# Designing a minibinder against a UPF0149 family protein

A protein surface that mixes charged and nonpolar side chains poses a double problem: a binder must cover the nonpolar patches while compensating the charges it pulls away from water. The largely helical site on this target, a UPF0149 family protein from a Gammaproteobacteria bacterium, was such a surface.

Target sequence: MLTVMEDRATVSGSTLDDLTIAGAIDVLGLGVDVAEFHGGICGLLCASGPGAAALWIRQSDGGETPVTGEAETAREQLHEAEAETWRLLNSPEFEFEPLLPPVEADLAERVSALALWCQGFLTGLGLGGVRAEDLDTGDDDGRRNATIAEIVADFVEISRAHVGSEDLADADRADFDLVEIIEYVRVGTQLVFEELRRRQPLRAVGAQSRETH

Starting minibinder, 73 residues in four helices: MRRRARREAVARGRRRLADFLDTVPDDPEERARRRARYASGRFSISDYSPEELERAFGPRNPRLYRFLLSLLR

Every structure and outcome here came from computational prediction, not from laboratory measurement. Each variant was made from the current lead, initially the starting design. Mutated residues belong to the binder, and the partners they touch belong to the target.

(1) L64->T replaced a helix 4 leucine that lay against target Q119 and L122. Predicted binding was greatly reduced. The threonine kept L122 and formed a hydrogen bond to T123, but lost Q119. The polar contact probably could not repay the loss of leucine's nonpolar fit.

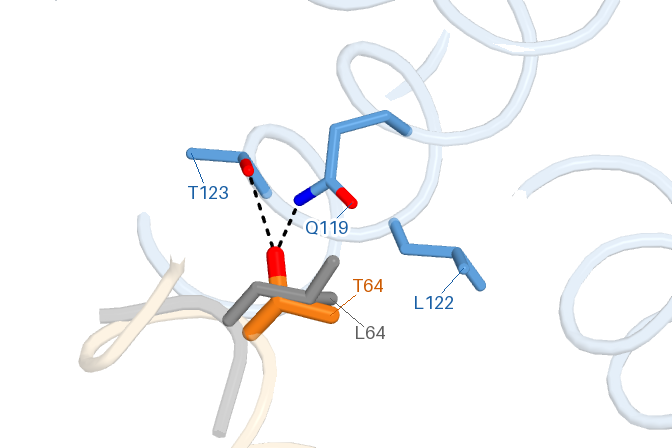
L64->T beside target Q119, L122 and T123, with the old side chain gray, the new one orange and target residues blue. Throughout, dashed lines are the polar contacts of just the one model drawn; a bond that most other predictions lack is treated as absent in the text.

(2) N61->Y altered a loop asparagine that only grazed target Q119 and T123. The mutation was predicted to be very harmful. The binder could no longer be placed reliably, so crowding by the large ring remained only a possible explanation.

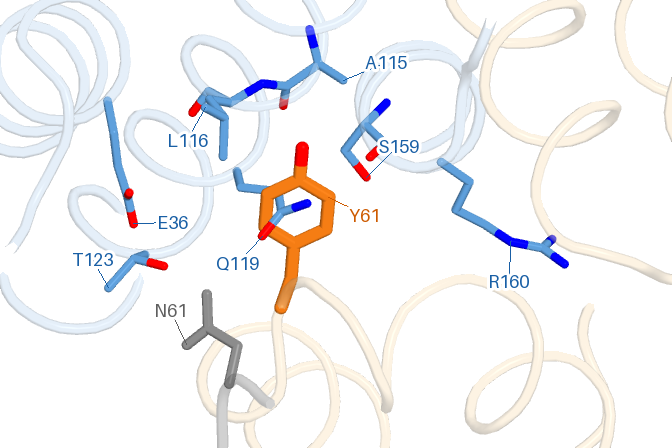
N61->Y laid onto the lead's pose, near target Q119, T123 and R160.

(3) R6->K and A9->N came together in helix 1. R6 had rested on target V187 and L191 and formed a salt bridge with E194, while A9 skimmed E183, Y184 and V187. The pair was predicted to destabilize the complex severely. No dependable pose emerged, and neither mutation could be blamed alone.

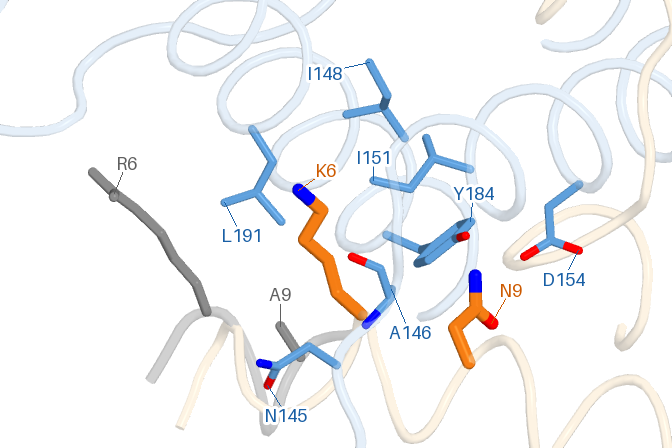
R6->K and A9->N laid onto the lead's pose, near target A146, Y184 and L191.

(4) T23->S changed a helix 1 residue in faint contact with target H162, and L64->Y changed the leucine against Q119 and L122. The modelled interaction became much weaker, and its geometry was uncertain. Tyrosine may have been too bulky for the leucine's place, although the serine could also have contributed.

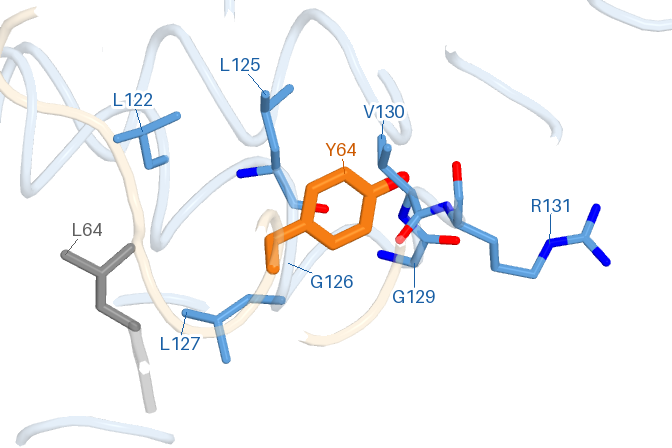
L64->Y laid onto the lead's pose, near target L122, G126 and V130.

(5) V10->D substituted aspartate for the helix 1 valine lying on target Y184. Predicted binding fell sharply, leaving no trustworthy pose. A carboxylate is costly to strip of water, and it probably suited this aromatic surface far less than valine's methyl groups did.

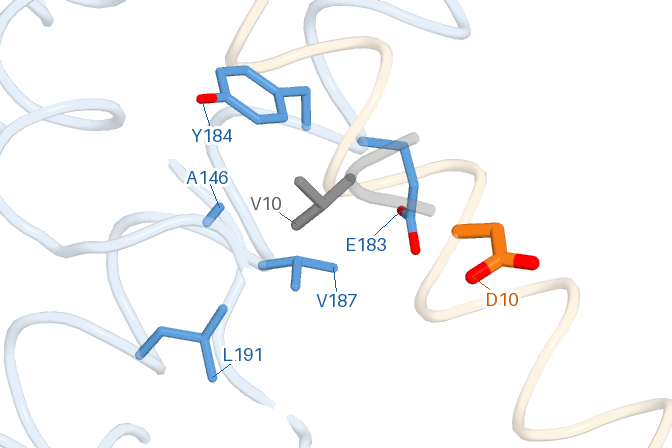
V10->D laid onto the lead's pose, near target E183, Y184 and V187.

(6) R14->M was combined with V24->A. In helix 1, R14 had paired with target D154 and leaned on Y184, while loop residue V24 touched H162. The combination was predicted to be very harmful. New contacts could not be assigned with confidence. Methionine cannot form a salt bridge, which suggested one cause, but the shortened valine offered another.

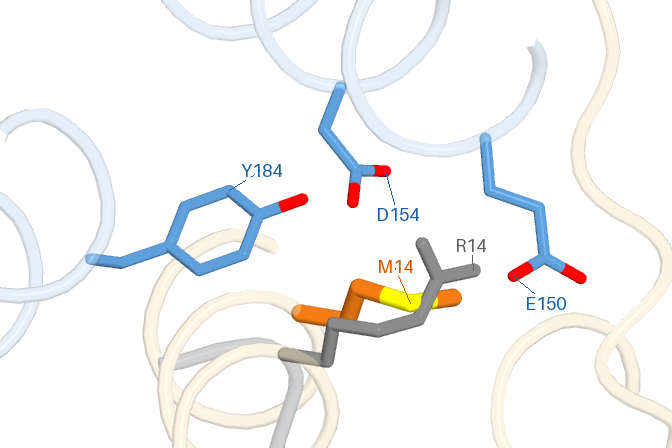
R14->M with target E150, D154 and Y184.

(7) F43->A removed a loop ring that lay on target A153 and E157, and R63->Q replaced a helix 4 arginine against L127. Predicted binding improved, and this variant became the current lead. A43 only brushed E150, A153 and D154, Q63 retained L127, and binder L17 gained contact with target Y184. Removing the ring may have let helix 1 settle differently, but the two mutations were not tested separately.

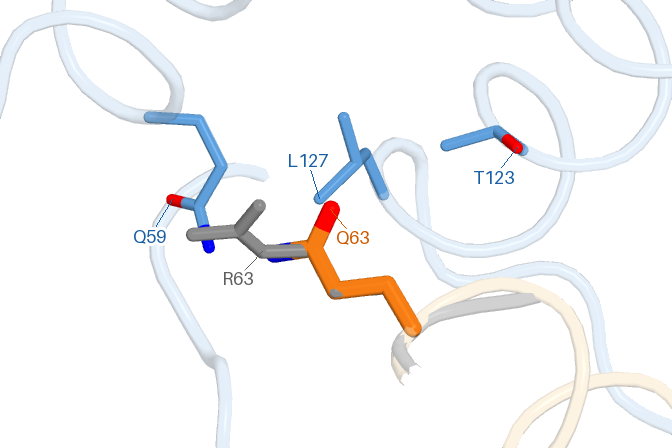
R63->Q with target Q59, T123 and L127.

(8) R3->Y and G13->S both altered helix 1. In the current lead, R3 sat near the like charge of target R143, and G13 scarcely met E180, I181 and Y184. The modelled interaction got weaker. Y3 reached E194 and S13 reached Y184, but binder R12 lost its salt bridge to target E180, and binder R16 left target F176. A side chain at position 13 may have shifted the helix, at a cost the new contacts did not cover.

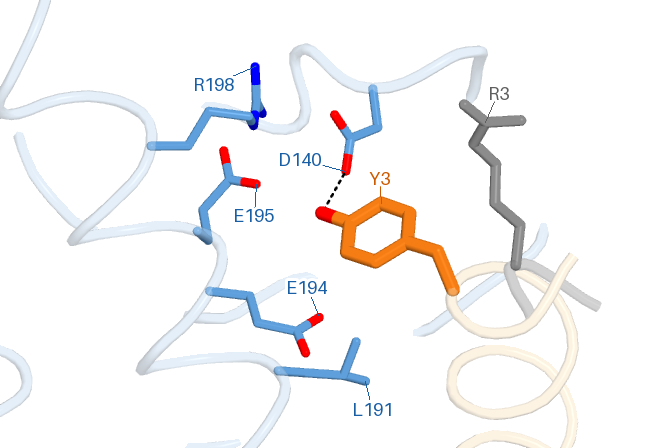
R3->Y near target L191, E194 and R198, with the old binder laid onto the new pose.

(9) T23->I replaced a threonine that now formed a hydrogen bond to target E157 and touched R160 and A161. Predicted binding was essentially unchanged, and the mutation was not kept. Isoleucine met A174 instead, and that nonpolar contact perhaps offset the losses.

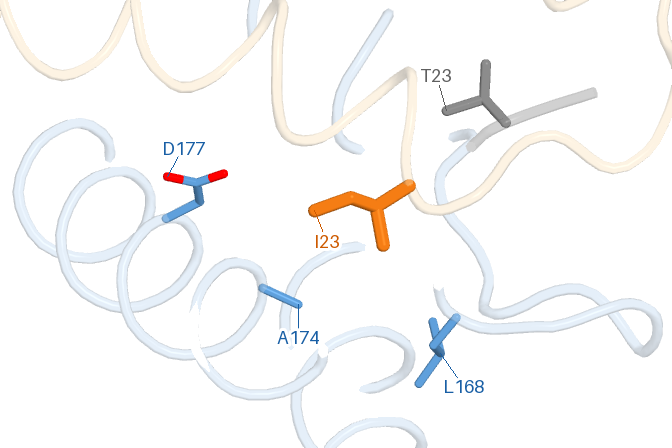
T23->I near target L168, A174 and D177, with the old binder laid onto the new pose.

(10) Y48->F was paired with L64->D. Loop residue Y48 had covered target V156, E157 and R160, with a hydrogen bond to E157, while L64 still lay against Q119 and L122. The pair was predicted to destabilize the complex greatly, and no reliable pose remained. Given the earlier variants at position 64, placing a charge beside target L122 was the likelier cause.

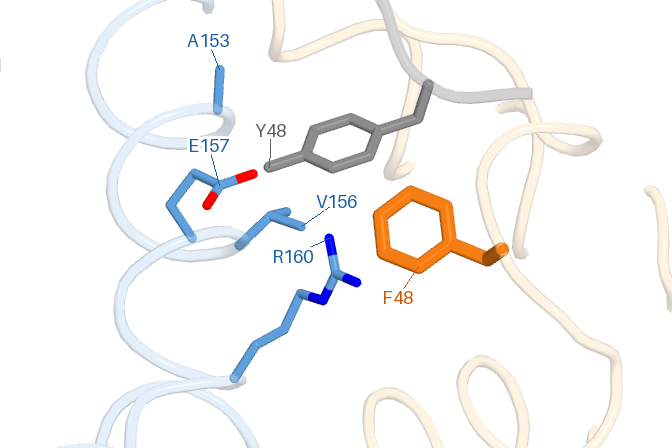
Y48->F laid onto the lead's pose, near target V156, E157 and R160.

(11) R6->K and R14->H exchanged two helix 1 arginines. R6 had touched target V187 and paired with E194, while R14 bridged E150 and D154 and rested on Y184. Predicted binding was much reduced. Lysine preserved the salt bridge and packing, whereas histidine made only a hydrogen bond to D154. This pointed to position 14, where a shorter, mostly neutral side chain probably could not serve both acids.

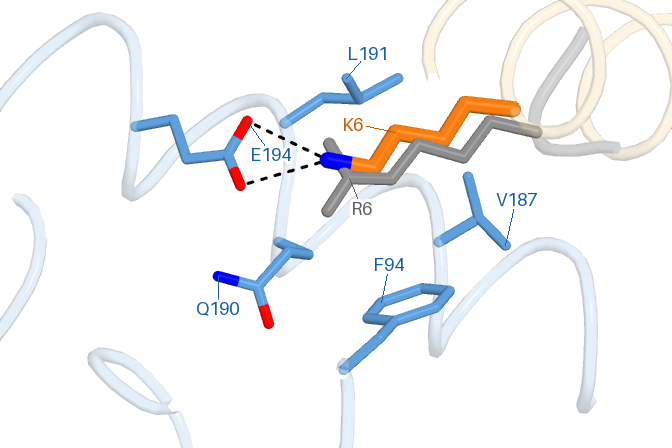
R6->K with target V187, L191 and E194.

(12) R37->H replaced a helix 2 arginine that formed a salt bridge with target E157. The mutation was predicted to be harmless, though no better, and the current lead stood. Histidine found no lasting partner, while binder R2 gained a salt bridge to target E194. The original bridge was apparently either dispensable or compensated.

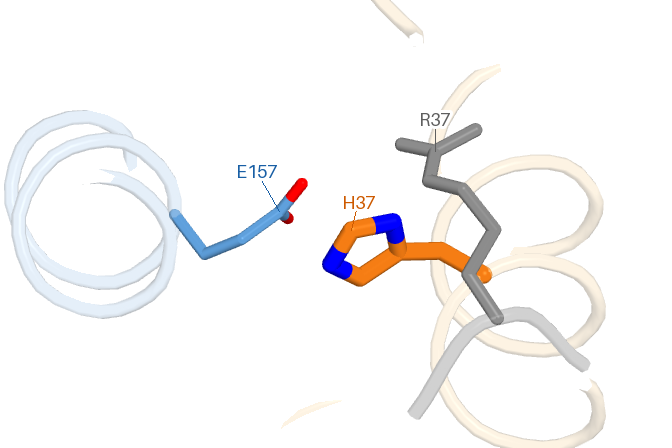
R37->H with target E157.

(13) F20->L and F57->W changed two aromatic residues. F20 in helix 1 had contacted target V111, D167, A174, D177 and I181, and F57 in helix 3 had contacted Q119, V156, S159 and R160. The modelled interaction weakened. L20 held only I181, and W57 lost V156. Either loss of nonpolar packing could have been responsible.

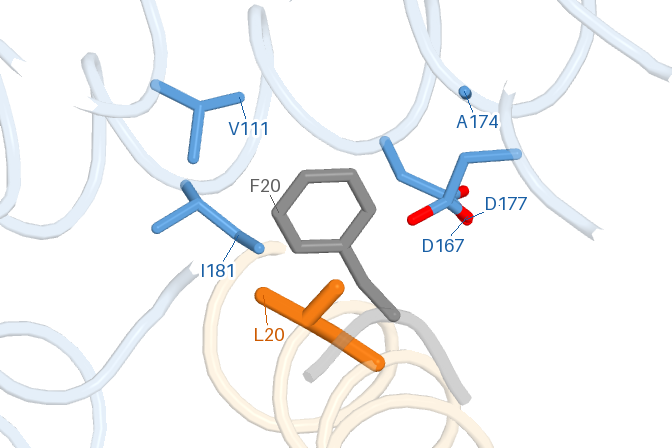
F20->L with target V111, A174, D177 and I181.

(14) F20->A removed the same helix 1 ring, while Y48->L replaced the tyrosine over target V156, E157 and R160. Together they were predicted to be harmful. A20 made no persistent contact, and L48 kept only V156. New contacts from binder R42 and I45 apparently did not make up for the two broad rings.

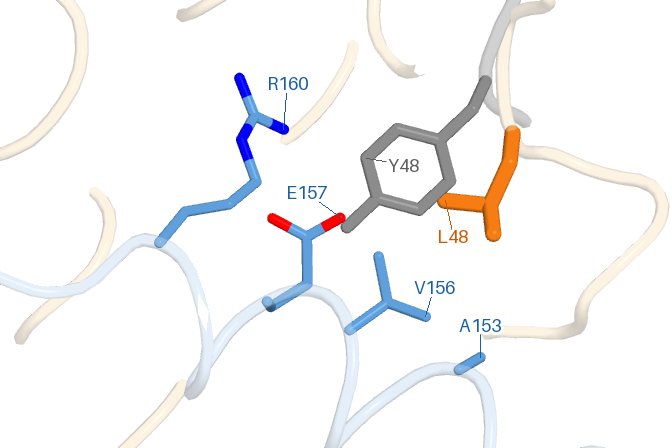
Y48->L with target A153, V156, E157 and R160.

(15) S44->T added a methyl group to a loop serine at the edge of target A153. It was predicted to stabilize the complex and was carried forward. T44 settled against A149 and E150, binder R42 formed a salt bridge with target E150, and the backbones of binder I45 and target A149 shared a hydrogen bond. The branched side chain may have steadied the loop against the target helix.

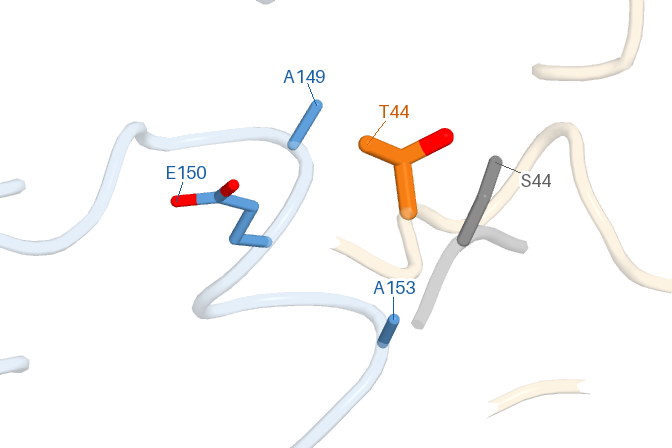
S44->T with target A149, E150 and A153.

(16) Y48->F was combined with N61->D. The tyrosine now lay on target A153, V156 and E157, still hydrogen bonded to E157, and N61 grazed Q119 and T123. The modelled interaction got stronger, and both mutations entered the current lead. F48 kept the packing without the hydrogen bond, and D61 remained peripheral, so the contacts did not explain the gain. The result did strengthen the suspicion that L64->D had caused the decline in variant 10.

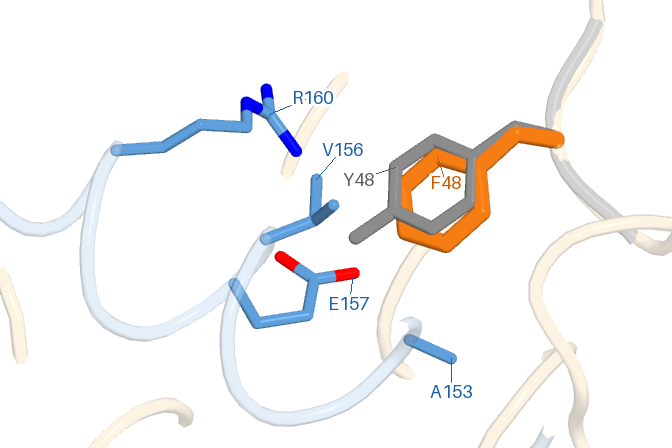
Y48->F with target A153, V156, E157 and R160.

(17) R14->E reversed the charge of the arginine that bridged target E150 and D154 and leaned on Y184. Predicted binding dropped steeply. Glutamate lost those interactions and sat near the like charge of E150. This single mutation supported the inference from variants 6 and 11 that the acidic patch called for a long, positive side chain.

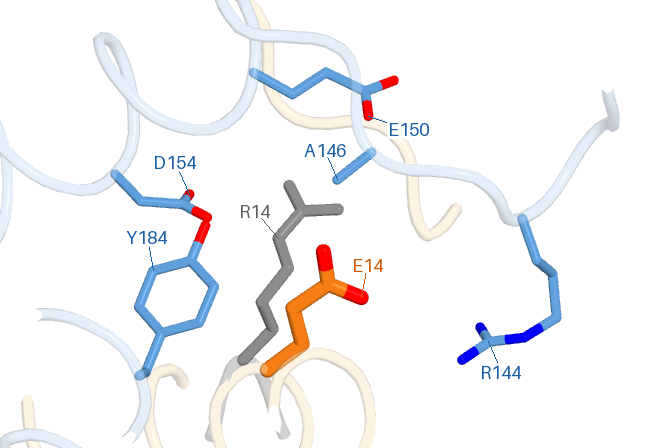
R14->E with target E150, D154 and Y184.

(18) P25->L replaced a loop proline that skimmed target H162, G164, E166 and D167, and E52->D shortened a helix 3 residue with no regular partner. The pair left predicted binding about the same and was not adopted. L25 reached R160 and binder F20 gained target L178, but binder E30 approached the like charge of target E157. These effects may have cancelled.

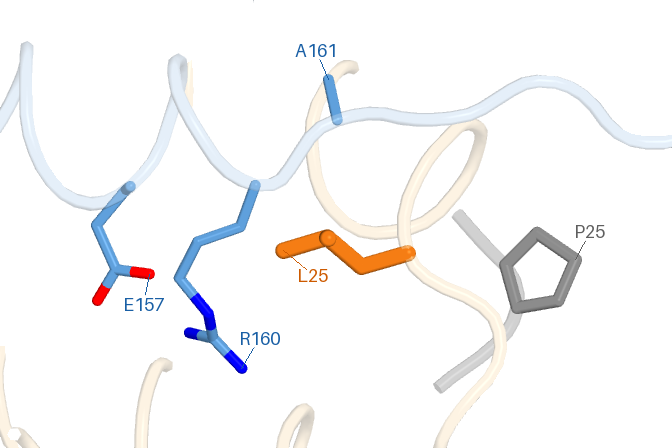
P25->L near target E157, R160 and A161, with the old binder laid onto the new pose.

The best design was variant 16, carrying F43->A, S44->T, Y48->F, N61->D and R63->Q. Its interface was modelled with confidence, and its predicted binding was greatly improved over the start.

Final sequence: MRRRARREAVARGRRRLADFLDTVPDDPEERARRRARYASGRATISDFSPEELERAFGPRDPQLYRFLLSLLR

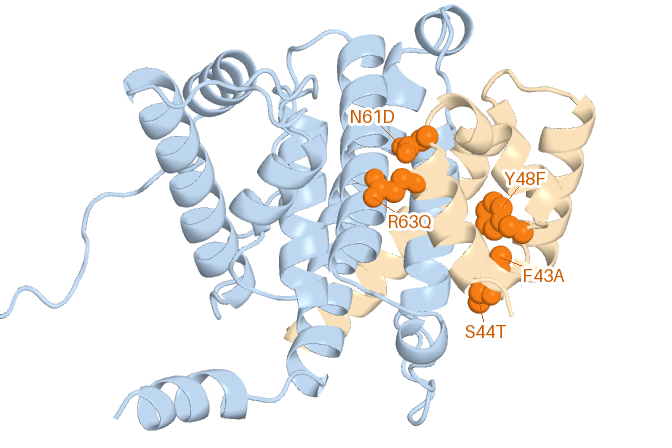
The final complex, with the target pale blue, the binder pale orange and side chains that differ from the start as orange spheres.

The predictions favored a binder whose first helix combined positive charges with nonpolar packing. R14, facing target E150 and D154, was the best-supported charge, accompanied by binder R6 and R12 opposite target E194 and E180. The preferred nonpolar residues were valine at binder position 10 on target Y184 and, in helix 4, leucine at 64 on target L122. Paired mutations also suggested keeping phenylalanine at 20 against target V111 and I181, and rings of similar size at 48 and 57 around target V156. Binder L17, F67, L68 and L71 extended the modelled packing but were never varied.

Most retained mutations lay in binder loops, where the predictions favored threonine at 44 and, as parts of pairs, alanine at 43, phenylalanine at 48 and aspartate at 61. They argued against an acid at binder position 10 or 14, a polar replacement at 64 and a bulky ring at 61.